Q: What is the target?

A: It is a protein kinase domain-containing protein from Streptosporangiales bacteria, possibly just one domain of it.

Q: Here are the starting sequences.

Target: MGDQHKGETLTEFVRAGGPLSGAALHRLALGSAAAMARMHAHGVTGLRLTPDNVALGTRGQVLVGVQGSPGRGGPAGDVRDWAELVRYASGPGTLPHPLRGVVERCRRPEPAARPSAAHVVRVLLDHTMATAVASVDDLLRK

Starting minibinder: MEYYYLLEGVNPVDGRGRLEVETLLVRSSRPLSFREAEEIFEERKDDLFEYDFLIIRRLYRRRR

In silico complex, binder last:
Amino acid sequence: MGDQHKGETLTEFVRAGGPLSGAALHRLALGSAAAMARMHAHGVTGLRLTPDNVALGTRGQVLVGVQGSPGRGGPAGDVRDWAELVRYASGPGTLPHPLRGVVERCRRPEPAARPSAAHVVRVLLDHTMATAVASVDDLLRK
Amino acid sequence: MEYYYLLEGVNPVDGRGRLEVETLLVRSSRPLSFREAEEIFEERKDDLFEYDFLIIRRLYRRRR
Repeated sequence: MGDQHKGETLTEFVRAGGPLSGAALHRLALGSAAAMARMHAHGVTGLRLTPDNVALGTRGQVLVGVQGSPGRGGPAGDVRDWAELVRYASGPGTLPHPLRGVVERCRRPEPAARPSAAHVVRVLLDHTMATAVASVDDLLRK
Repeated sequence: MEYYYLLEGVNPVDGRGRLEVETLLVRSSRPLSFREAEEIFEERKDDLFEYDFLIIRRLYRRRR
């Protein structure tokens, strides 16, 4: 019990067990991006996607806390924050494919040059579900 | 003080482009930790509902 802290923030998880890799990293990246895309589709931005506002659940599901306070810029600010979240989760070194490319695009200095949250989800889903790719638009349409 | 949360479990349906979503409104006398929010959602969700991520959104009551 004392050394099993499921549902801890990403900050606490990484400090205790080191950075994420492989499937766990991809699951974090995809889950947090999908949560972001869903919030943006419902007109909610300024999500404060930080390692203290994200956690891993007891079954590895991604838990995303949305504070309601204004954050940085609109949706493009959230996209940049998402990229920094993934970099934090991965630790030092080069991000694995396909995360490296999409994360670098999300960190572009010009907000207008950053991909949408929906595009980020599409990139990650295409990697995970290549043969069963449903349209990202269909996933987010609801 | 009262804290209101919208807990939203989301399951992207594979191969169909649909989302399955279950939403719970929760009132608490204190802020929820991630563990507490997860436990509440797991206890109260439909037994057969599966999800990939949970959005824990705090709602603010405005009286102005």

Where does the binder sit?

A: Its third strand pairs with the target's backbone at Val62, Val64 and Val66. Its helix lies against the surface around the target's Ala55 and Thr58, while its sheet meets the target helix carrying Ala35 and Arg38. All structures and effects here are computed predictions, not measurements.

Q: The first variant changes valine 10 to phenylalanine, glutamate 38 to lysine and arginine 58 to phenylalanine. Val10 grazes the target's Arg38, Glu38 hydrogen-bonds to its Thr58 and Gln61, and Arg58 pairs with its Val66 backbone. What happens?

A: Predicted affinity decreases sharply, so the starting design stays. The pose shifts, with Lys38 moving to the target's Gly7, Ala55 and Leu63. Phe10 meets Ala34 and Phe58 keeps the backbone pairing, but the binder's Glu42 loses its salt bridge to Arg59. The charge reversal is a plausible cause, though not isolated here.

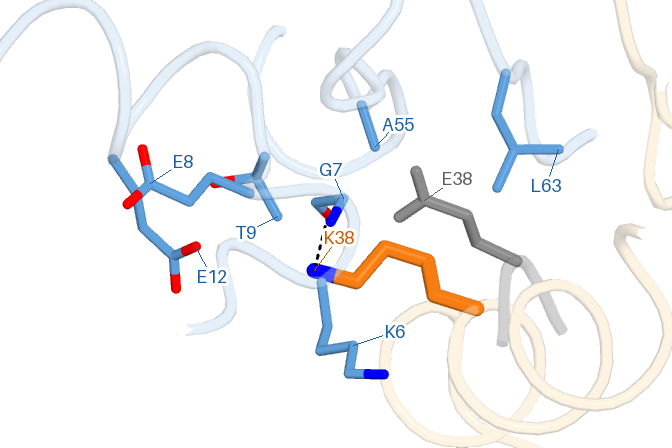
Glutamate 38 to lysine near the target's Gly7, Ala55 and Leu63, with the old binder overlaid on the new pose, the old side chain gray, the new one orange and target residues blue. Here and below, any dashes link polar atoms that lie close in one sampled model; the text goes by what most predictions agree on, which may be fewer bonds.

Q: What about proline 12 to phenylalanine, glycine 15 to arginine and threonine 23 to arginine? Pro12 and Thr23, in the first and second strands, have no lasting target contact, and the loop's Gly15 brushes the target's Met129.

A: Predicted affinity increases, making this the best design so far. Phe12 settles against the target's Leu30, Ala34 and Leu125, and Arg15 against Met129. Covering this hydrophobic patch probably helps, although Arg23 brings a like charge near the target's Arg38. The binder's Arg57 and Tyr60 also gain hydrogen bonds to Gly68 and Gln67.

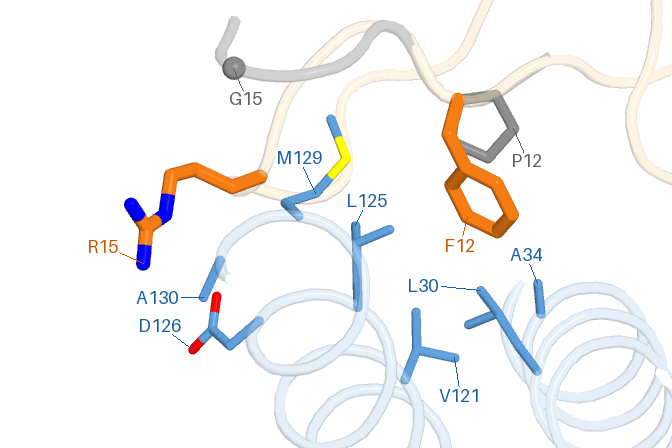
Proline 12 to phenylalanine and glycine 15 to arginine by the target's Leu30, Ala34, Leu125 and Met129, with the old binder overlaid.

Q: On that design, consider glutamate 8 to phenylalanine, arginine 57 to leucine and tyrosine 60 to phenylalanine. Glu8 forms a salt bridge with the target's Arg38, while Arg57 and Tyr60 make those new hydrogen bonds.

A: This time predicted affinity decreases. Phe8 hardly reaches Arg38, Leu57 rests on Val66 and Gln67, and Phe60 on Ser69. None of the new side chains can make the old polar contacts, which may explain the decline.

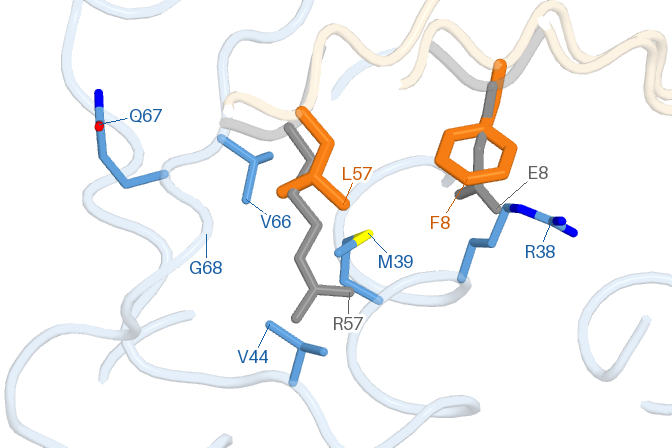
Glutamate 8 to phenylalanine and arginine 57 to leucine near the target's Arg38, Val66 and Gln67.

Q: And phenylalanine 53 to glutamine with arginine 57 to leucine? In the third strand, Phe53 covers the target's Gly31, Ala34, Ala35 and Val62, while Arg57 contacts Val66 and Gly68.

A: Predicted affinity decreases. Gln53 covers the same residues and hydrogen-bonds to Ala35's backbone, while Leu57 keeps Val66 but loses the Gly68 bond. A polar amide may suit this nonpolar patch less than a ring, but either replacement could be responsible.

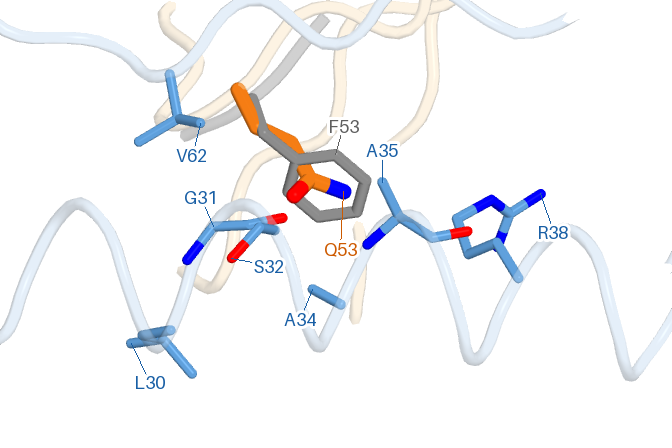
Phenylalanine 53 to glutamine beside the target's Gly31, Ala34, Ala35 and Val62.

Q: What does phenylalanine 49 to aspartate do alone? This loop residue has no persistent target contact.

A: It decreases predicted affinity. Asp49 reaches the target's Arg59, but the binder's Tyr51 loses its hold on Gln61. Phe49 may support the loop's shape from within the binder.

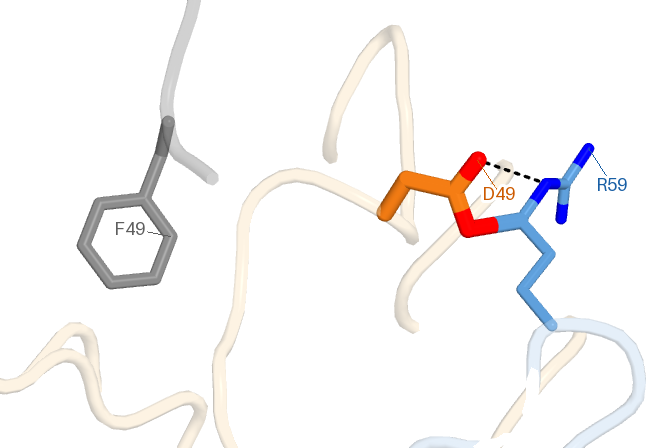
Phenylalanine 49 to aspartate near the target's Arg59, with the old binder overlaid.

Q: Take glutamate 38 to lysine, aspartate 52 to asparagine and tyrosine 60 to phenylalanine. Glu38 hydrogen-bonds to the target's Thr58 and Gln61, Asp52 to its Val62 backbone, and Tyr60 to its Gln67.

A: There is a large decrease in predicted affinity. Lys38 moves to Ala55 and Leu63, Asn52 loses the backbone pairing, and Phe60 lies on Gly68 and Ser69. Glu42's salt bridge goes too, suggesting that the helix and the start of the third strand loosen together.

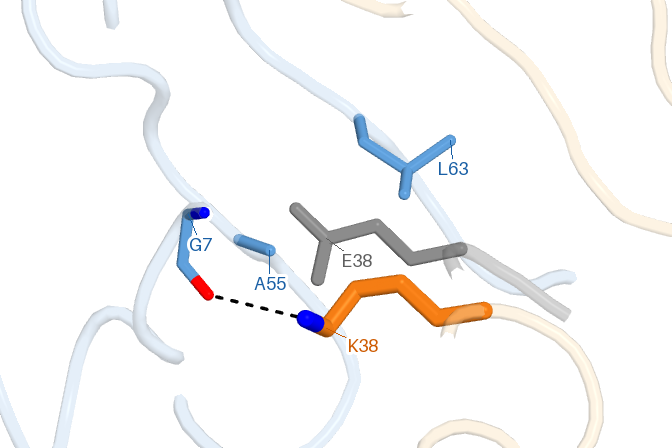
Glutamate 38 to lysine near the target's Gly7, Ala55 and Leu63, with the old binder overlaid.

Q: What about glutamate 38 to lysine by itself, at that helix position facing the target's Thr58 and Gln61?

A: Predicted affinity decreases, so this replacement is costly even alone. Lys38 again turns to Ala55 and Leu63, and the binder's Tyr51, Arg57 and Tyr60 lose hydrogen bonds. The likely reason is that lysine cannot accept the hydrogen bonds that glutamate does.

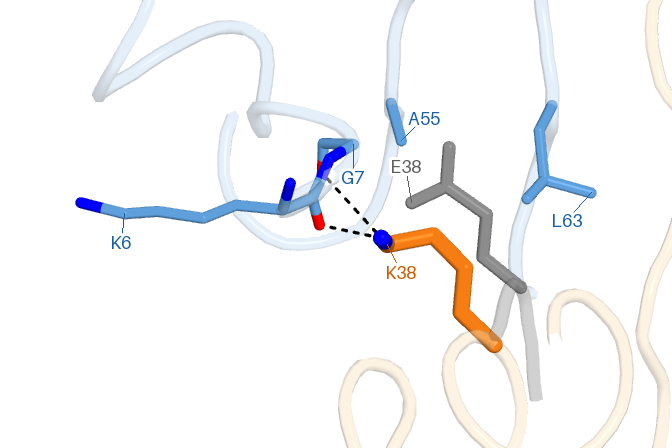
Glutamate 38 to lysine alone, with the target's Lys6, Gly7, Ala55 and Leu63 and the old binder overlaid.

Q: Another variant has aspartate 14 to tryptophan, tyrosine 51 to serine and phenylalanine 53 to threonine. In the loops, Asp14 skims the target's Leu125 and Met129, and Tyr51 holds Gln61. Phe53 covers the patch around Ala34.

A: Predicted affinity is essentially unchanged, and the variant is not kept. Trp14 lies on Leu125 and Met129, while Arg15 loses its Met129 contact. Ser51 hydrogen-bonds to Gln61 and, through backbone, to Arg59, and Thr53 retains only Gly31, adding a hydrogen bond there. Gains and losses may cancel.

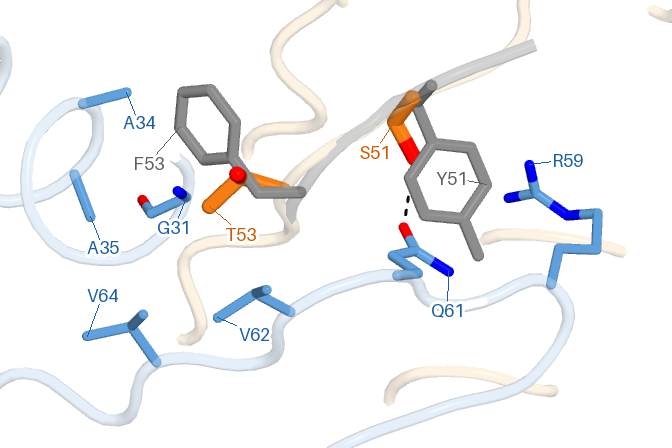
Phenylalanine 53 to threonine and tyrosine 51 to serine near the target's Gly31, Arg59 and Gln61.

Q: How about phenylalanine 34 to arginine with tyrosine 60 to glutamate? From the helix, Phe34 nestles among the target's Thr9, Asn53, Val54, Ala55, Leu63, Val64 and Gly65. Tyr60 contacts Gln67 and Gly68.

A: Predicted affinity decreases steeply. Arg34 hydrogen-bonds to the backbone of the target's Asp52 but packs only against Asn53 and Ala55, and Glu60 scarcely meets the target. Trading a well-enclosed ring for a charge is probably costly, though the two replacements are not separated.

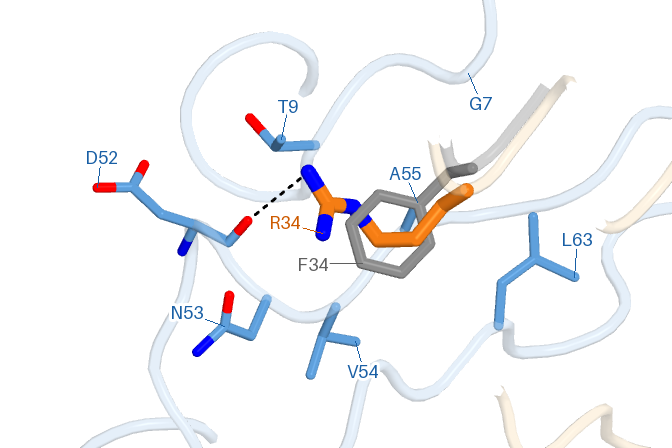
Phenylalanine 34 to arginine among the target's Thr9, Asp52, Asn53, Ala55 and Leu63.

Q: And arginine 58 to phenylalanine alone? Its third-strand backbone pairs with the target's Val66 and Gly68.

A: With this replacement predicted affinity increases, and it joins the best design so far. Phe58 keeps both backbone pairings, while Arg57 and Tyr60 lose their hydrogen bonds to Gly68 and Gln67. The contacts don't explain the gain, although phenylalanine generally favors strands and might steady this one.

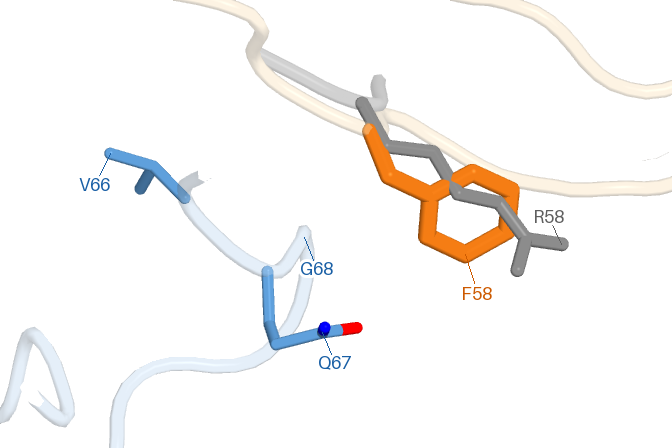
Arginine 58 to phenylalanine beside the target's Val66, Gln67 and Gly68.

Q: From there, what about valine 10 to lysine and arginine 15 to glutamate? Val10 lightly touches the target's Arg38, and Arg15 rests on its Met129.

A: Predicted affinity decreases greatly, and no reliable binding arrangement emerges. Lys10 might repel Arg38, or Glu15 might cover Met129 poorly, but both ideas are conjecture.

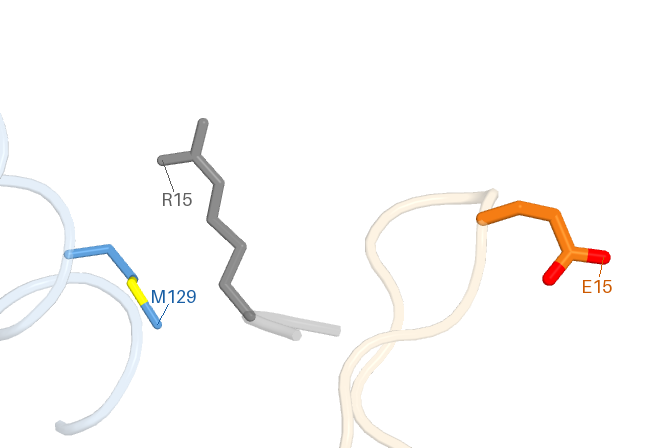
Arginine 15 to glutamate near the target's Met129, with the variant overlaid on the earlier design's pose.

Q: Consider isoleucine 56 to valine and arginine 57 to lysine. Ile56 pairs with the target's backbone at Val64 and Val66, and Arg57 leans on Val66.

A: The decrease in predicted affinity is large, and the binder's placement becomes uncertain. Both replacements are conservative, so perhaps this strand depends on precise side-chain packing, but no trustworthy contacts show why.

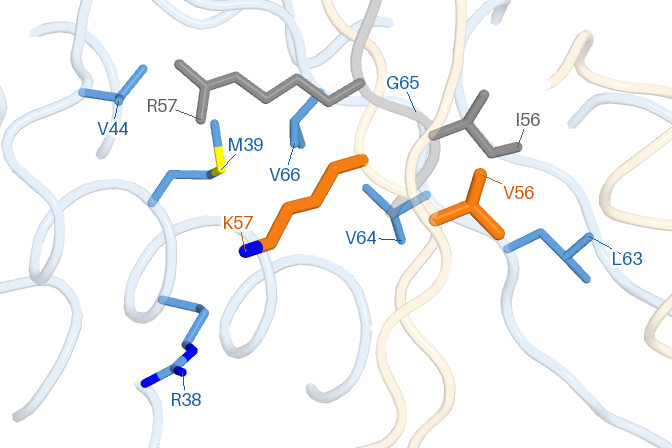
Isoleucine 56 to valine and arginine 57 to lysine near the target's Val64, Gly65 and Val66.

Q: What of valine 10 to phenylalanine with aspartate 46 to proline? Val10 only brushes the target's Arg38, and the loop's Asp46 makes no regular contact.

A: Predicted affinity holds about level, so neither is adopted. Phe10 packs against Arg38 while the binder's Val21 loses that contact, possibly an even exchange. Pro46 stays clear of the target, and Phe58 loses its Gly68 pairing.

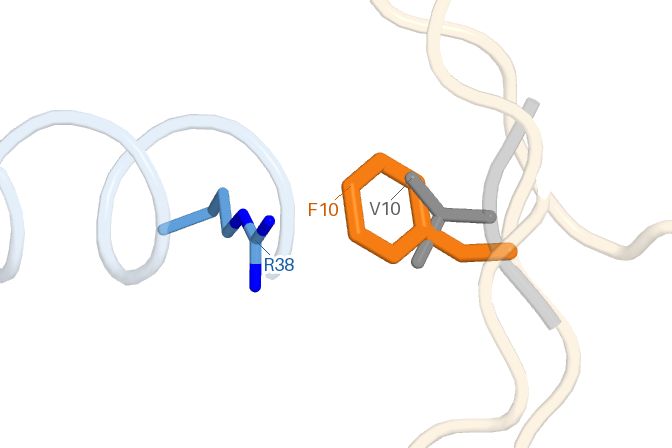
Valine 10 to phenylalanine beside the target's Arg38.

Q: And glutamate 42 to serine with isoleucine 55 to arginine? The helix's Glu42 forms a salt bridge with the target's Arg59, and the third strand's Ile55 sits against Ala35, Arg38 and Met39.

A: Predicted affinity decreases markedly, with no dependable model of the complex. Serine cannot form the salt bridge, and Arg55 would bring positive charge into a packed spot beside Arg38. Either could contribute.

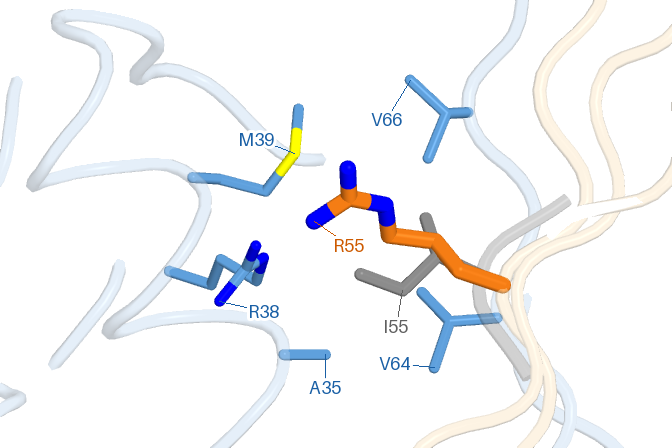
Isoleucine 55 to arginine near the target's Ala35, Arg38 and Met39.

Q: How does phenylalanine 49 to aspartate fare with Phe58 present? Phe49 still has no lasting target contact.

A: Here predicted affinity decreases strongly. Asp49 forms a salt bridge with the target's Arg59, but Glu42 loses its own, and Tyr51 again lets go of Gln61. The aspartate appears to displace an existing partner while disturbing the loop.

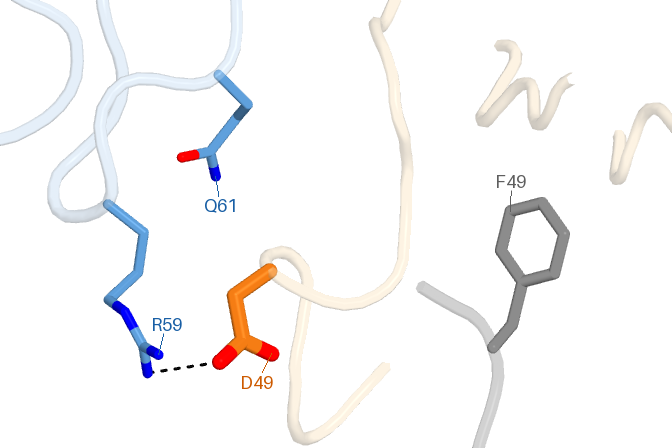
Phenylalanine 49 to aspartate near the target's Arg59 and Gln61, with the old binder overlaid.

Q: What about valine 10 to phenylalanine with asparagine 11 to arginine? In the first strand, Val10 grazes the target's Arg38, and Asn11 has no steady partner on the target.

A: Predicted affinity increases, and both replacements are kept. Phe10 again takes over from Val21 against Arg38, where a ring can suit arginine's flat charged group. Arg11 makes no lasting target contact, and the binder's Glu38 loses its Gln61 bond. Since Phe10 with Pro46 brings no gain, Arg11 may help indirectly, but the contacts leave this unresolved.

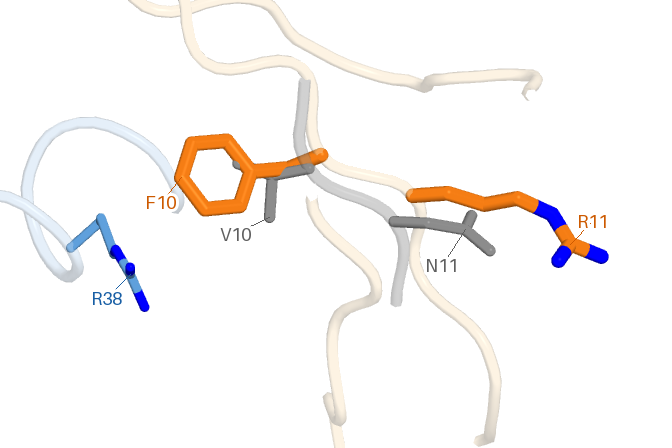
Valine 10 to phenylalanine and asparagine 11 to arginine, with the target's Arg38.

Q: Which design is best overall?

A: That last variant, carrying Phe10, Arg11, Phe12, Arg15, Arg23 and Phe58. Its predicted affinity is far above the starting design's, and its interface is confidently modelled.

Final design: MEYYYLLEGFRFVDRRGRLEVERLLVRSSRPLSFREAEEIFEERKDDLFEYDFLIIRFLYRRRR

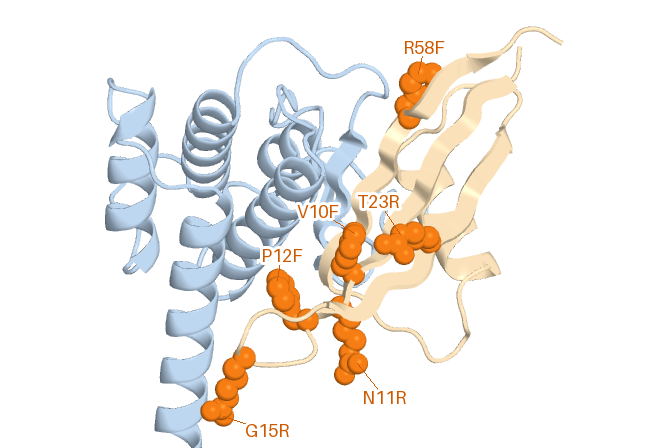
The final complex, with the target pale blue, the binder pale orange and side chains that differ from the start as orange spheres.

Q: So what does this target want from a binder?

A: The predictions favor a strand, binder residues 52 to 58, paired with the target's Val62, Val64 and Val66, keeping Ile56 and Arg57 and placing phenylalanine at 58. They favor hydrophobic side chains around it: Phe34 by the target's Ala55 and Leu63, Ile55 by Ala35 and Met39, and Phe12 on Leu30, Ala34 and Leu125, with Arg15 covering Met129. Phe53 fits the Ala34 patch, though threonine is tolerated alongside other replacements.

They also favor acidic partners: Glu38 for the target's Thr58, Glu42 for its Arg59, and Glu8 for its Arg38, with Phe10 alongside. The clearest things to avoid are lysine at binder position 38 and aspartate at 49, each of which lowers predicted affinity alone. Positive charges at 10, 34 and 55 also look unfavorable, though that evidence comes only from combined replacements.